The target was small ribosomal subunit protein bS20 from Planctomycetota.

Target sequence: MAHTKSALKRHRQSEKRNLRNRIAKSSVKSQIKKTLAAIEAGDLAMAKEAFRLATQQLDKAAKNRTIHPNEASRRKSRIARRIAALKK

Starting antibody Fv, with heavy (HC) and light (LC) chains each numbered sequentially: VH: QVQLVESGPALVKPTQTLTLTCSFSGFSLDDELMGVSWIRQPPGKALEWLALIFYNDKKRYSSSLKTRLTISKDTSKSQVVLTMTNMDPVDTATYYCARSTLLVKRGSVTITLWGRGTLVTVSS VL: QPVLTQPPSASGTPGQRVTISCSGSSSNIGAYPVSWYQQVPGTAPKLLIYGNKYRPSGVPDRFSGSKSATSASLAISGLQSEDEADYYCAASDTSLPLSVVFGGGTKLTVL

Predicted starting complex, target first:
Amino acid sequence: MAHTKSALKRHRQSEKRNLRNRIAKSSVKSQIKKTLAAIEAGDLAMAKEAFRLATQQLDKAAKNRTIHPNEASRRKSRIARRIAALKK
Amino acid sequence: QVQLVESGPALVKPTQTLTLTCSFSGFSLDDELMGVSWIRQPPGKALEWLALIFYNDKKRYSSSLKTRLTISKDTSKSQVVLTMTNMDPVDTATYYCARSTLLVKRGSVTITLWGRGTLVTVSS
Amino acid sequence: QPVLTQPPSASGTPGQRVTISCSGSSSNIGAYPVSWYQQVPGTAPKLLIYGNKYRPSGVPDRFSGSKSATSASLAISGLQSEDEADYYCAASDTSLPLSVVFGGGTKLTVL
Repeated sequence: MAHTKSALKRHRQSEKRNLRNRIAKSSVKSQIKKTLAAIEAGDLAMAKEAFRLATQQLDKAAKNRTIHPNEASRRKSRIARRIAALKK
Repeated sequence: QVQLVESGPALVKPTQTLTLTCSFSGFSLDDELMGVSWIRQPPGKALEWLALIFYNDKKRYSSSLKTRLTISKDTSKSQVVLTMTNMDPVDTATYYCARSTLLVKRGSVTITLWGRGTLVTVSS
Repeated sequence: QPVLTQPPSASGTPGQRVTISCSGSSSNIGAYPVSWYQQVPGTAPKLLIYGNKYRPSGVPDRFSGSKSATSASLAISGLQSEDEADYYCAASDTSLPLSVVFGGGTKLTVL
């Protein structure tokens, strides 16, 4: 049991990281949903603002390793193209 | 961080001209969809739209007040100015500037973000 | 006189569903999307609903909007004490392109 002190610390840190990751993923998902709703509404200005917020959260999640940086980049790129299409 | 701030507060005498400046940040009037509106609210009363200016200098004025209102912009300073002539005590209100956006496919306007407001009192 | 007609007041108890109506004409609500604004006493208005039914970021999903013909409705489910505020509907009007007309406002009281 004395040798398991570091194992208990790793477990506590893992649970803390898992909770932070869930909160961050839920926040990203909610903000992407808001961005997609603005695109559906055809409201370019609202979509751009919602996308700015989503980009901040995606970049933060990628920096913190909550999501893979390539996934963050792909999501931003796809949404950006949809917003650009609204300009036509 | 997107925000708008009105100049003031102001105390104006009847018949004088009111000049209000809206200073904004976090967006630009170079953006094809952006505009700034002015809206007022007398104490305890409803909102009343006054005027709008868009990125391309297109302007709109409330029909009832159009002879008293002038709106202009300085995009490089991120400012919009409202001038209202011949002020009267009934014009006492909180005046807001607000970011407004054009919904291109519908030809309609949405007010998306409001300034904090500035009190304008018209009294002798 | 406001172009759009709203009841001057509405009330409900916590947890209740409350609706606020907005009646217009073919020149405004019948032609253009409706937006809704919440004004907590002593503060600036805040965009609550745009495009008839869409919520911007930061607005809880217990707020919903709808439109039928020349009328619009704001619904608040699961009413909370912080929802006590004035609510305004707005739309553009064909009589002046790119204009905005407001309703007279509805004071919502949470009992």

All structures and binding outcomes here were predicted by computation, and none was measured.

## HC position 36

The first edit was V to I at HC position 36, where valine had no consistent contact with the target. Predicted binding was weaker, and the starting design remained the parent sequence. The variant could not be placed reliably on the target, so contacts did not explain the loss.

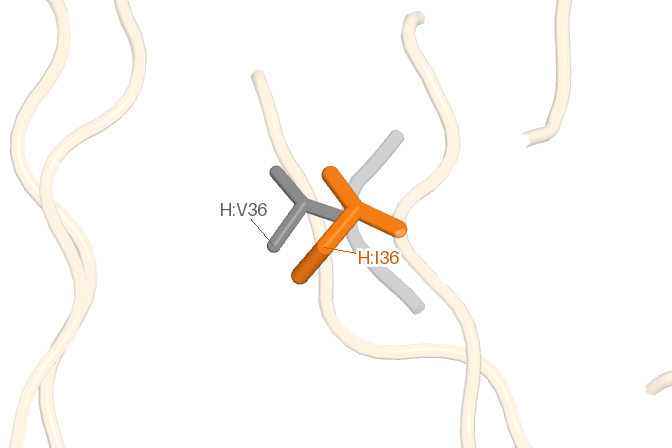
V to I at HC position 36, old side chain gray and new orange, with no target residue (blue in other close-ups) near enough to draw. Only one of the repeated predictions is pictured each time, with dashes for its possible hydrogen bonds; the text follows the consensus of the predictions, so the two can differ.

## HC position 103

HC L103, in CDR-H3, rested against target D43. The edit, L to I at position 103, was favored by the calculation and entered the parent sequence. Isoleucine reached target G42 as well as D43, and LC L47 gained contact with target M46. Branching nearer the backbone probably suited this target loop, where glycine allows a close approach.

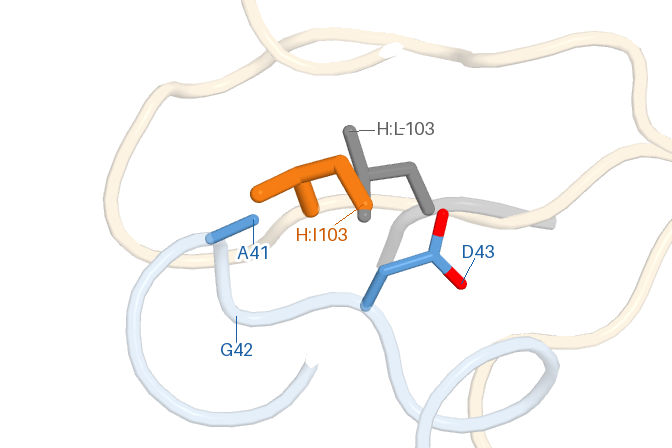
L to I at HC position 103, with target A41, G42 and D43.

## LC position 57

S to W at LC position 57 replaced a CDR-L2 serine that hydrogen-bonded to target Q31. Predicted binding hardly moved, and the edit was dropped. Tryptophan lay against target S30, Q31 and K34, but HC I103 lost target G42, while HC T112 and LC L47 lost target M46. The gains and losses may have cancelled.

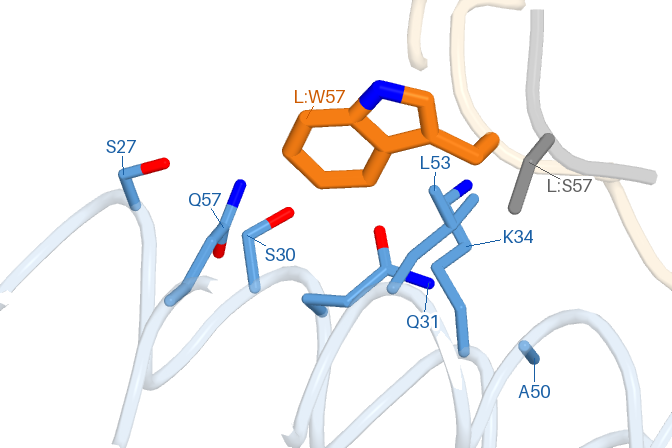
S to W at LC position 57, with target residues including S30, Q31 and K34.

## HC position 101

HC T101, in CDR-H3, sat against target A45. With T to R at position 101, the variant was far inferior by the score, so threonine stayed. No dependable model of the complex emerged, though a long, charged side chain plausibly lacked room so near the target helix.

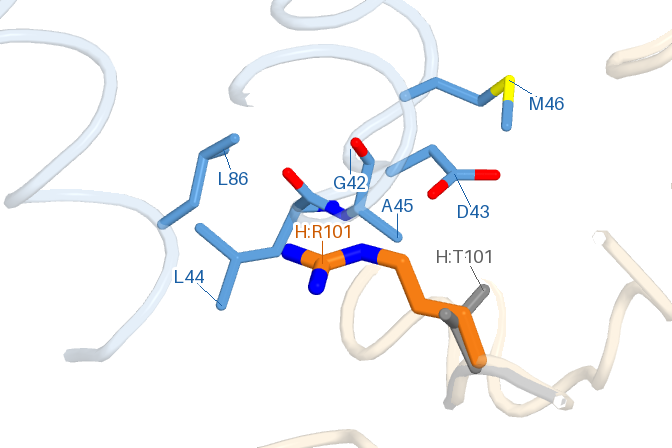
T to R at HC position 101, overlaid on the parent's pose, with target residues including D43, A45 and M46.

## LC position 50

The framework residue LC Y50 contacted target A38, A41, D43 and M46. Y to R at position 50 was expected to hurt greatly and was not kept. The variant's placement was uncertain. Arginine was probably a poor substitute for an aromatic ring on this largely nonpolar patch.

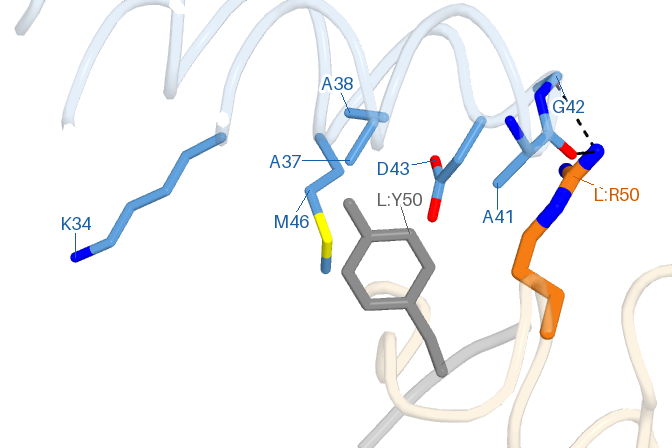
Y to R at LC position 50, with target residues including A38, A41, D43 and M46.

## LC position 50 again

Y to E at LC position 50 put an acid in place of the same ring over target A38, A41, D43 and M46. Predicted binding was much weaker, and the parent sequence retained tyrosine. Again there was no trustworthy arrangement to inspect. Since both charges fared badly, lost aromatic packing seemed the likeliest common cause.

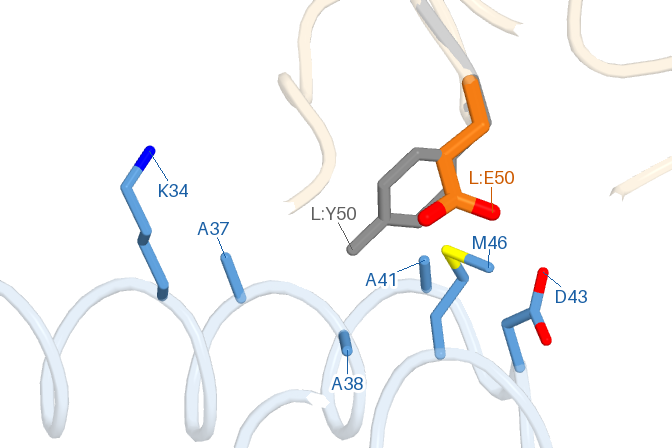
Y to E at LC position 50, overlaid on the parent's pose, with target residues including A38, A41 and M46.

## LC position 57 again

S to I at LC position 57 removed the hydroxyl that bonded to target Q31. This variant was superior by the score and became the parent sequence. Isoleucine settled against target A50 and L53, although LC L47 lost target M46. A compact hydrophobic group apparently suited this helical surface, without disturbing CDR-H3 contacts as tryptophan had.

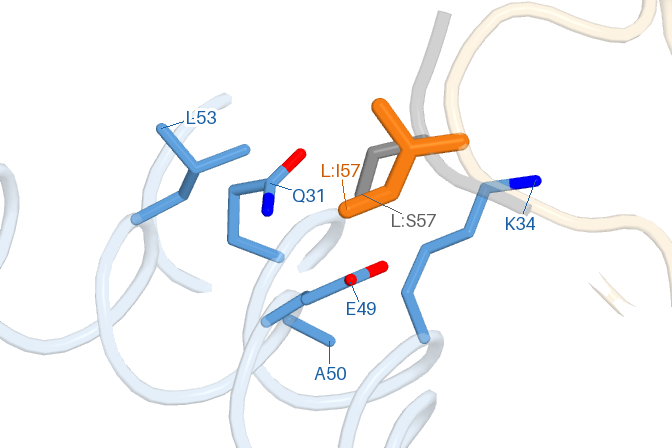
S to I at LC position 57, with target Q31, K34, E49, A50 and L53.

## HC position 101 again

T to R at HC position 101 was repeated in the updated parent sequence, where threonine touched target D43 and A45. The calculation strongly disfavored it, and it was discarded. The complex was once more poorly defined, consistent with a site too tight for arginine.

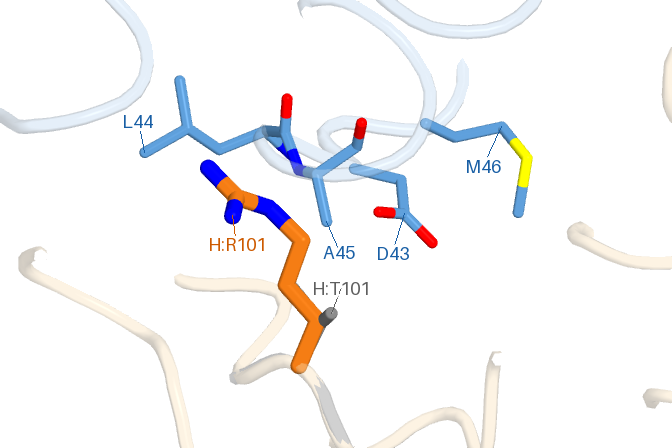
T to R at HC position 101, overlaid on the parent's pose, with target D43, L44, A45 and M46.

## HC position 110

HC T110, in CDR-H3, only grazed target D43. T to N at position 110 was expected to help and was carried forward. Both HC N110 and HC T101 now hydrogen-bonded to target D43, and HC V104 formed a backbone-to-backbone hydrogen bond with target G42. Meanwhile HC I103 lost target D43, and LC I57 exchanged target L53 for K34. The amide's longer reach probably let it donate to the carboxylate and helped align the two loops.

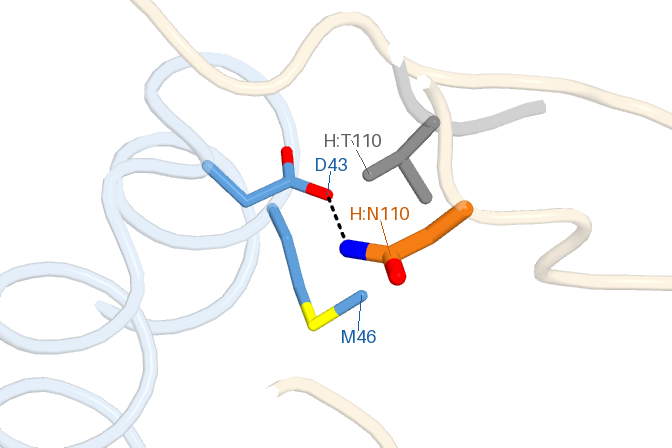
T to N at HC position 110, with target D43 and M46.

## An aromatic at HC position 101

T to F at HC position 101 replaced a threonine that now bonded to target D43 while resting on A45. Predicted binding was far weaker, leaving the parent sequence unchanged. The variant yielded no reliable binding geometry. Phenylalanine could not supply that hydrogen bond, but arginine had fared badly before the bond appeared, so bulk was the more likely shared problem.

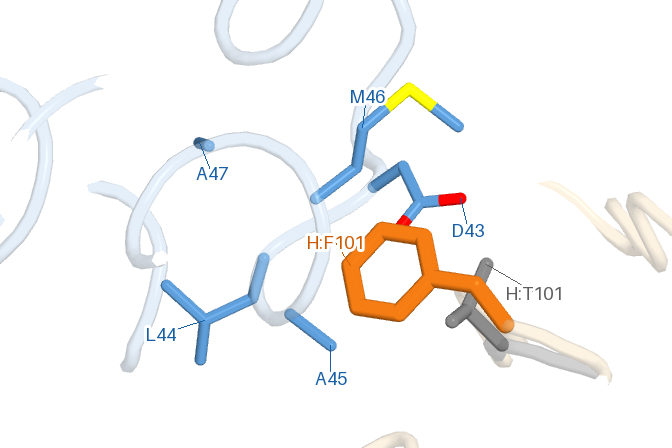
T to F at HC position 101, overlaid on the parent's pose, with target D43 through A47.

## HC position 99

HC R99, in CDR-H3, formed a salt bridge with target E49. Reversing its charge, R to E at position 99, was disfavored by the calculation, and arginine was retained. Glutamate merely brushed target A45, and the hydrogen bonds from HC T101 to target D43 and HC V104 to target G42 disappeared. HC L33, HC I103 and LC L47 picked up target K87, D43 and M46, respectively, but this packing apparently could not replace the polar interactions.

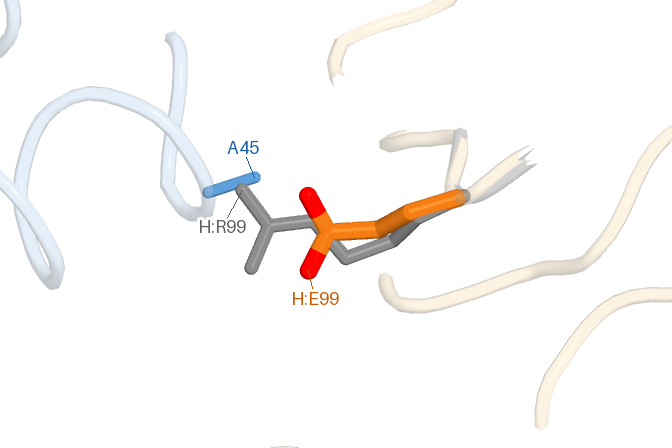
R to E at HC position 99, with the parent overlaid on the variant's pose and target A45 drawn.

## HC position 33

L to G at HC position 33 removed a CDR-H1 side chain that leaned on target L44. Predicted binding was stronger, and the edit joined the parent sequence. Glycine itself only skimmed target A45, but HC V104 gained packing against target G42 and L86, and HC N110 against target M46. The benefit was probably indirect, with less bulk or a freer backbone in CDR-H1 letting CDR-H3 seat more closely.

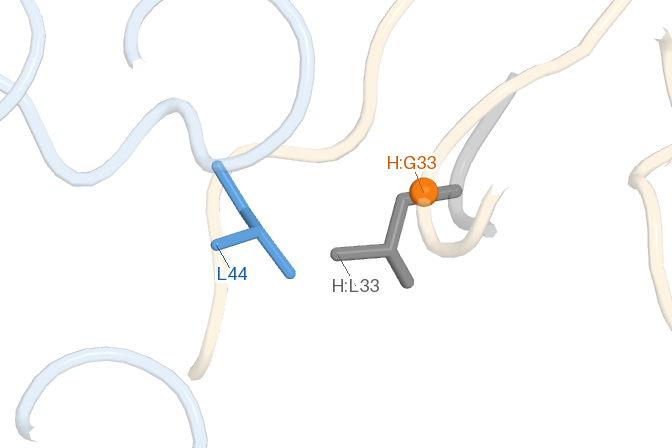
L to G at HC position 33, with target L44.

## HC position 103 again

I to V at HC position 103 shortened the side chain lying on target G42. The two sequences were about level by the score, and isoleucine stayed. Valine preserved the contact, suggesting that the beta branch it shares with isoleucine, and which leucine lacks, mattered more than length.

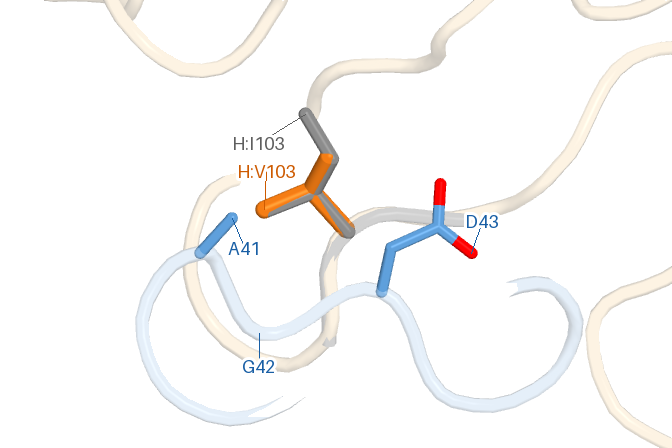
I to V at HC position 103, with target A41, G42 and D43.

## HC position 102

HC L102, in CDR-H3, made only glancing contact with target G42, D43 and L44. L to N at position 102 was expected to make little difference and was not adopted. Asparagine stayed equally peripheral, although HC V104 lost target L86. The leucine side chain seemed to contribute little.

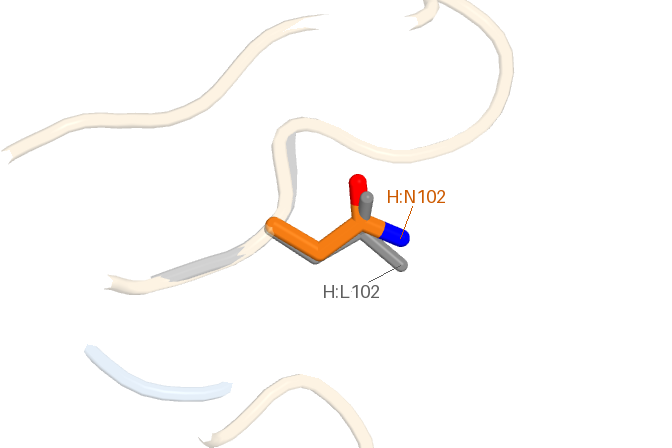
L to N at HC position 102, with no target residue near enough to draw.

## HC position 102 again

L to E at HC position 102 introduced a charge where leucine skirted target G42, D43 and L44. The calculation had no clear preference, so the parent sequence stood. Glutamate kept the same faint contacts, while HC V104 lost its packing on target G42 and L86. Tolerance of an acid despite target D43 suggested that this side chain lay mostly outside the interface.

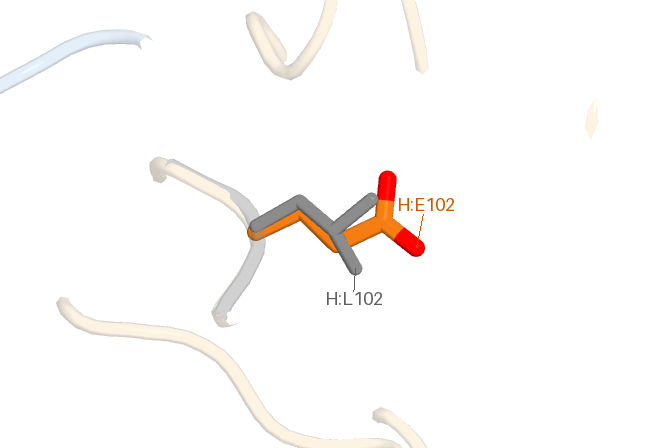
L to E at HC position 102, with no target residue within drawing range.

## What the predictions favored

The best design combined L to G at HC position 33, L to I at HC position 103, T to N at HC position 110 and S to I at LC position 57. Its predicted binding was much stronger than that of the starting design, and its interface was modelled with moderate confidence.

Its sequence: VH: QVQLVESGPALVKPTQTLTLTCSFSGFSLDDEGMGVSWIRQPPGKALEWLALIFYNDKKRYSSSLKTRLTISKDTSKSQVVLTMTNMDPVDTATYYCARSTLIVKRGSVNITLWGRGTLVTVSS VL: QPVLTQPPSASGTPGQRVTISCSGSSSNIGAYPVSWYQQVPGTAPKLLIYGNKYRPIGVPDRFSGSKSATSASLAISGLQSEDEADYYCAASDTSLPLSVVFGGGTKLTVL

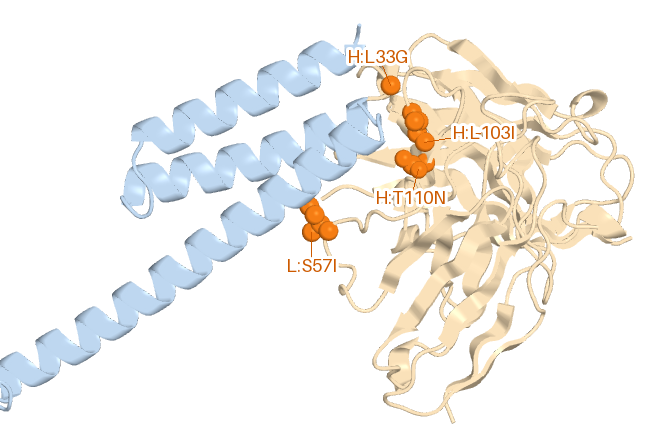
The whole final complex, target pale blue and binder pale orange, with side chains that differ from the start as orange spheres.

The predictions favored a CDR-H3 fitted closely to the target's G42–D43 loop. That meant compact hydrogen-bonding side chains at HC positions 101 and 110 for target D43, a beta-branched residue at HC position 103 against target G42, and a positive charge at HC position 99 opposite target E49. Glycine was preferred to leucine at HC position 33, while HC position 102 was permissive. On the target's helices, the calculation favored tyrosine at LC position 50, over target A38, A41 and M46, and a medium-sized hydrophobic residue at LC position 57, which ended against target K34.

Other modelled contacts were never tested by an edit. HC E32 met target L44 and K87, HC V104 met target G42 and L86, and HC K105 bonded to the backbone of target K88. LC Y54 covered target A37, E40 and A41, while LC R55 made a backbone hydrogen bond to target K34 despite the like charges of K33 and K34.

The edits to avoid, by these predictions, were bulky residues at HC position 101, charged replacements for LC Y50 and, less severely, charge reversal at HC position 99.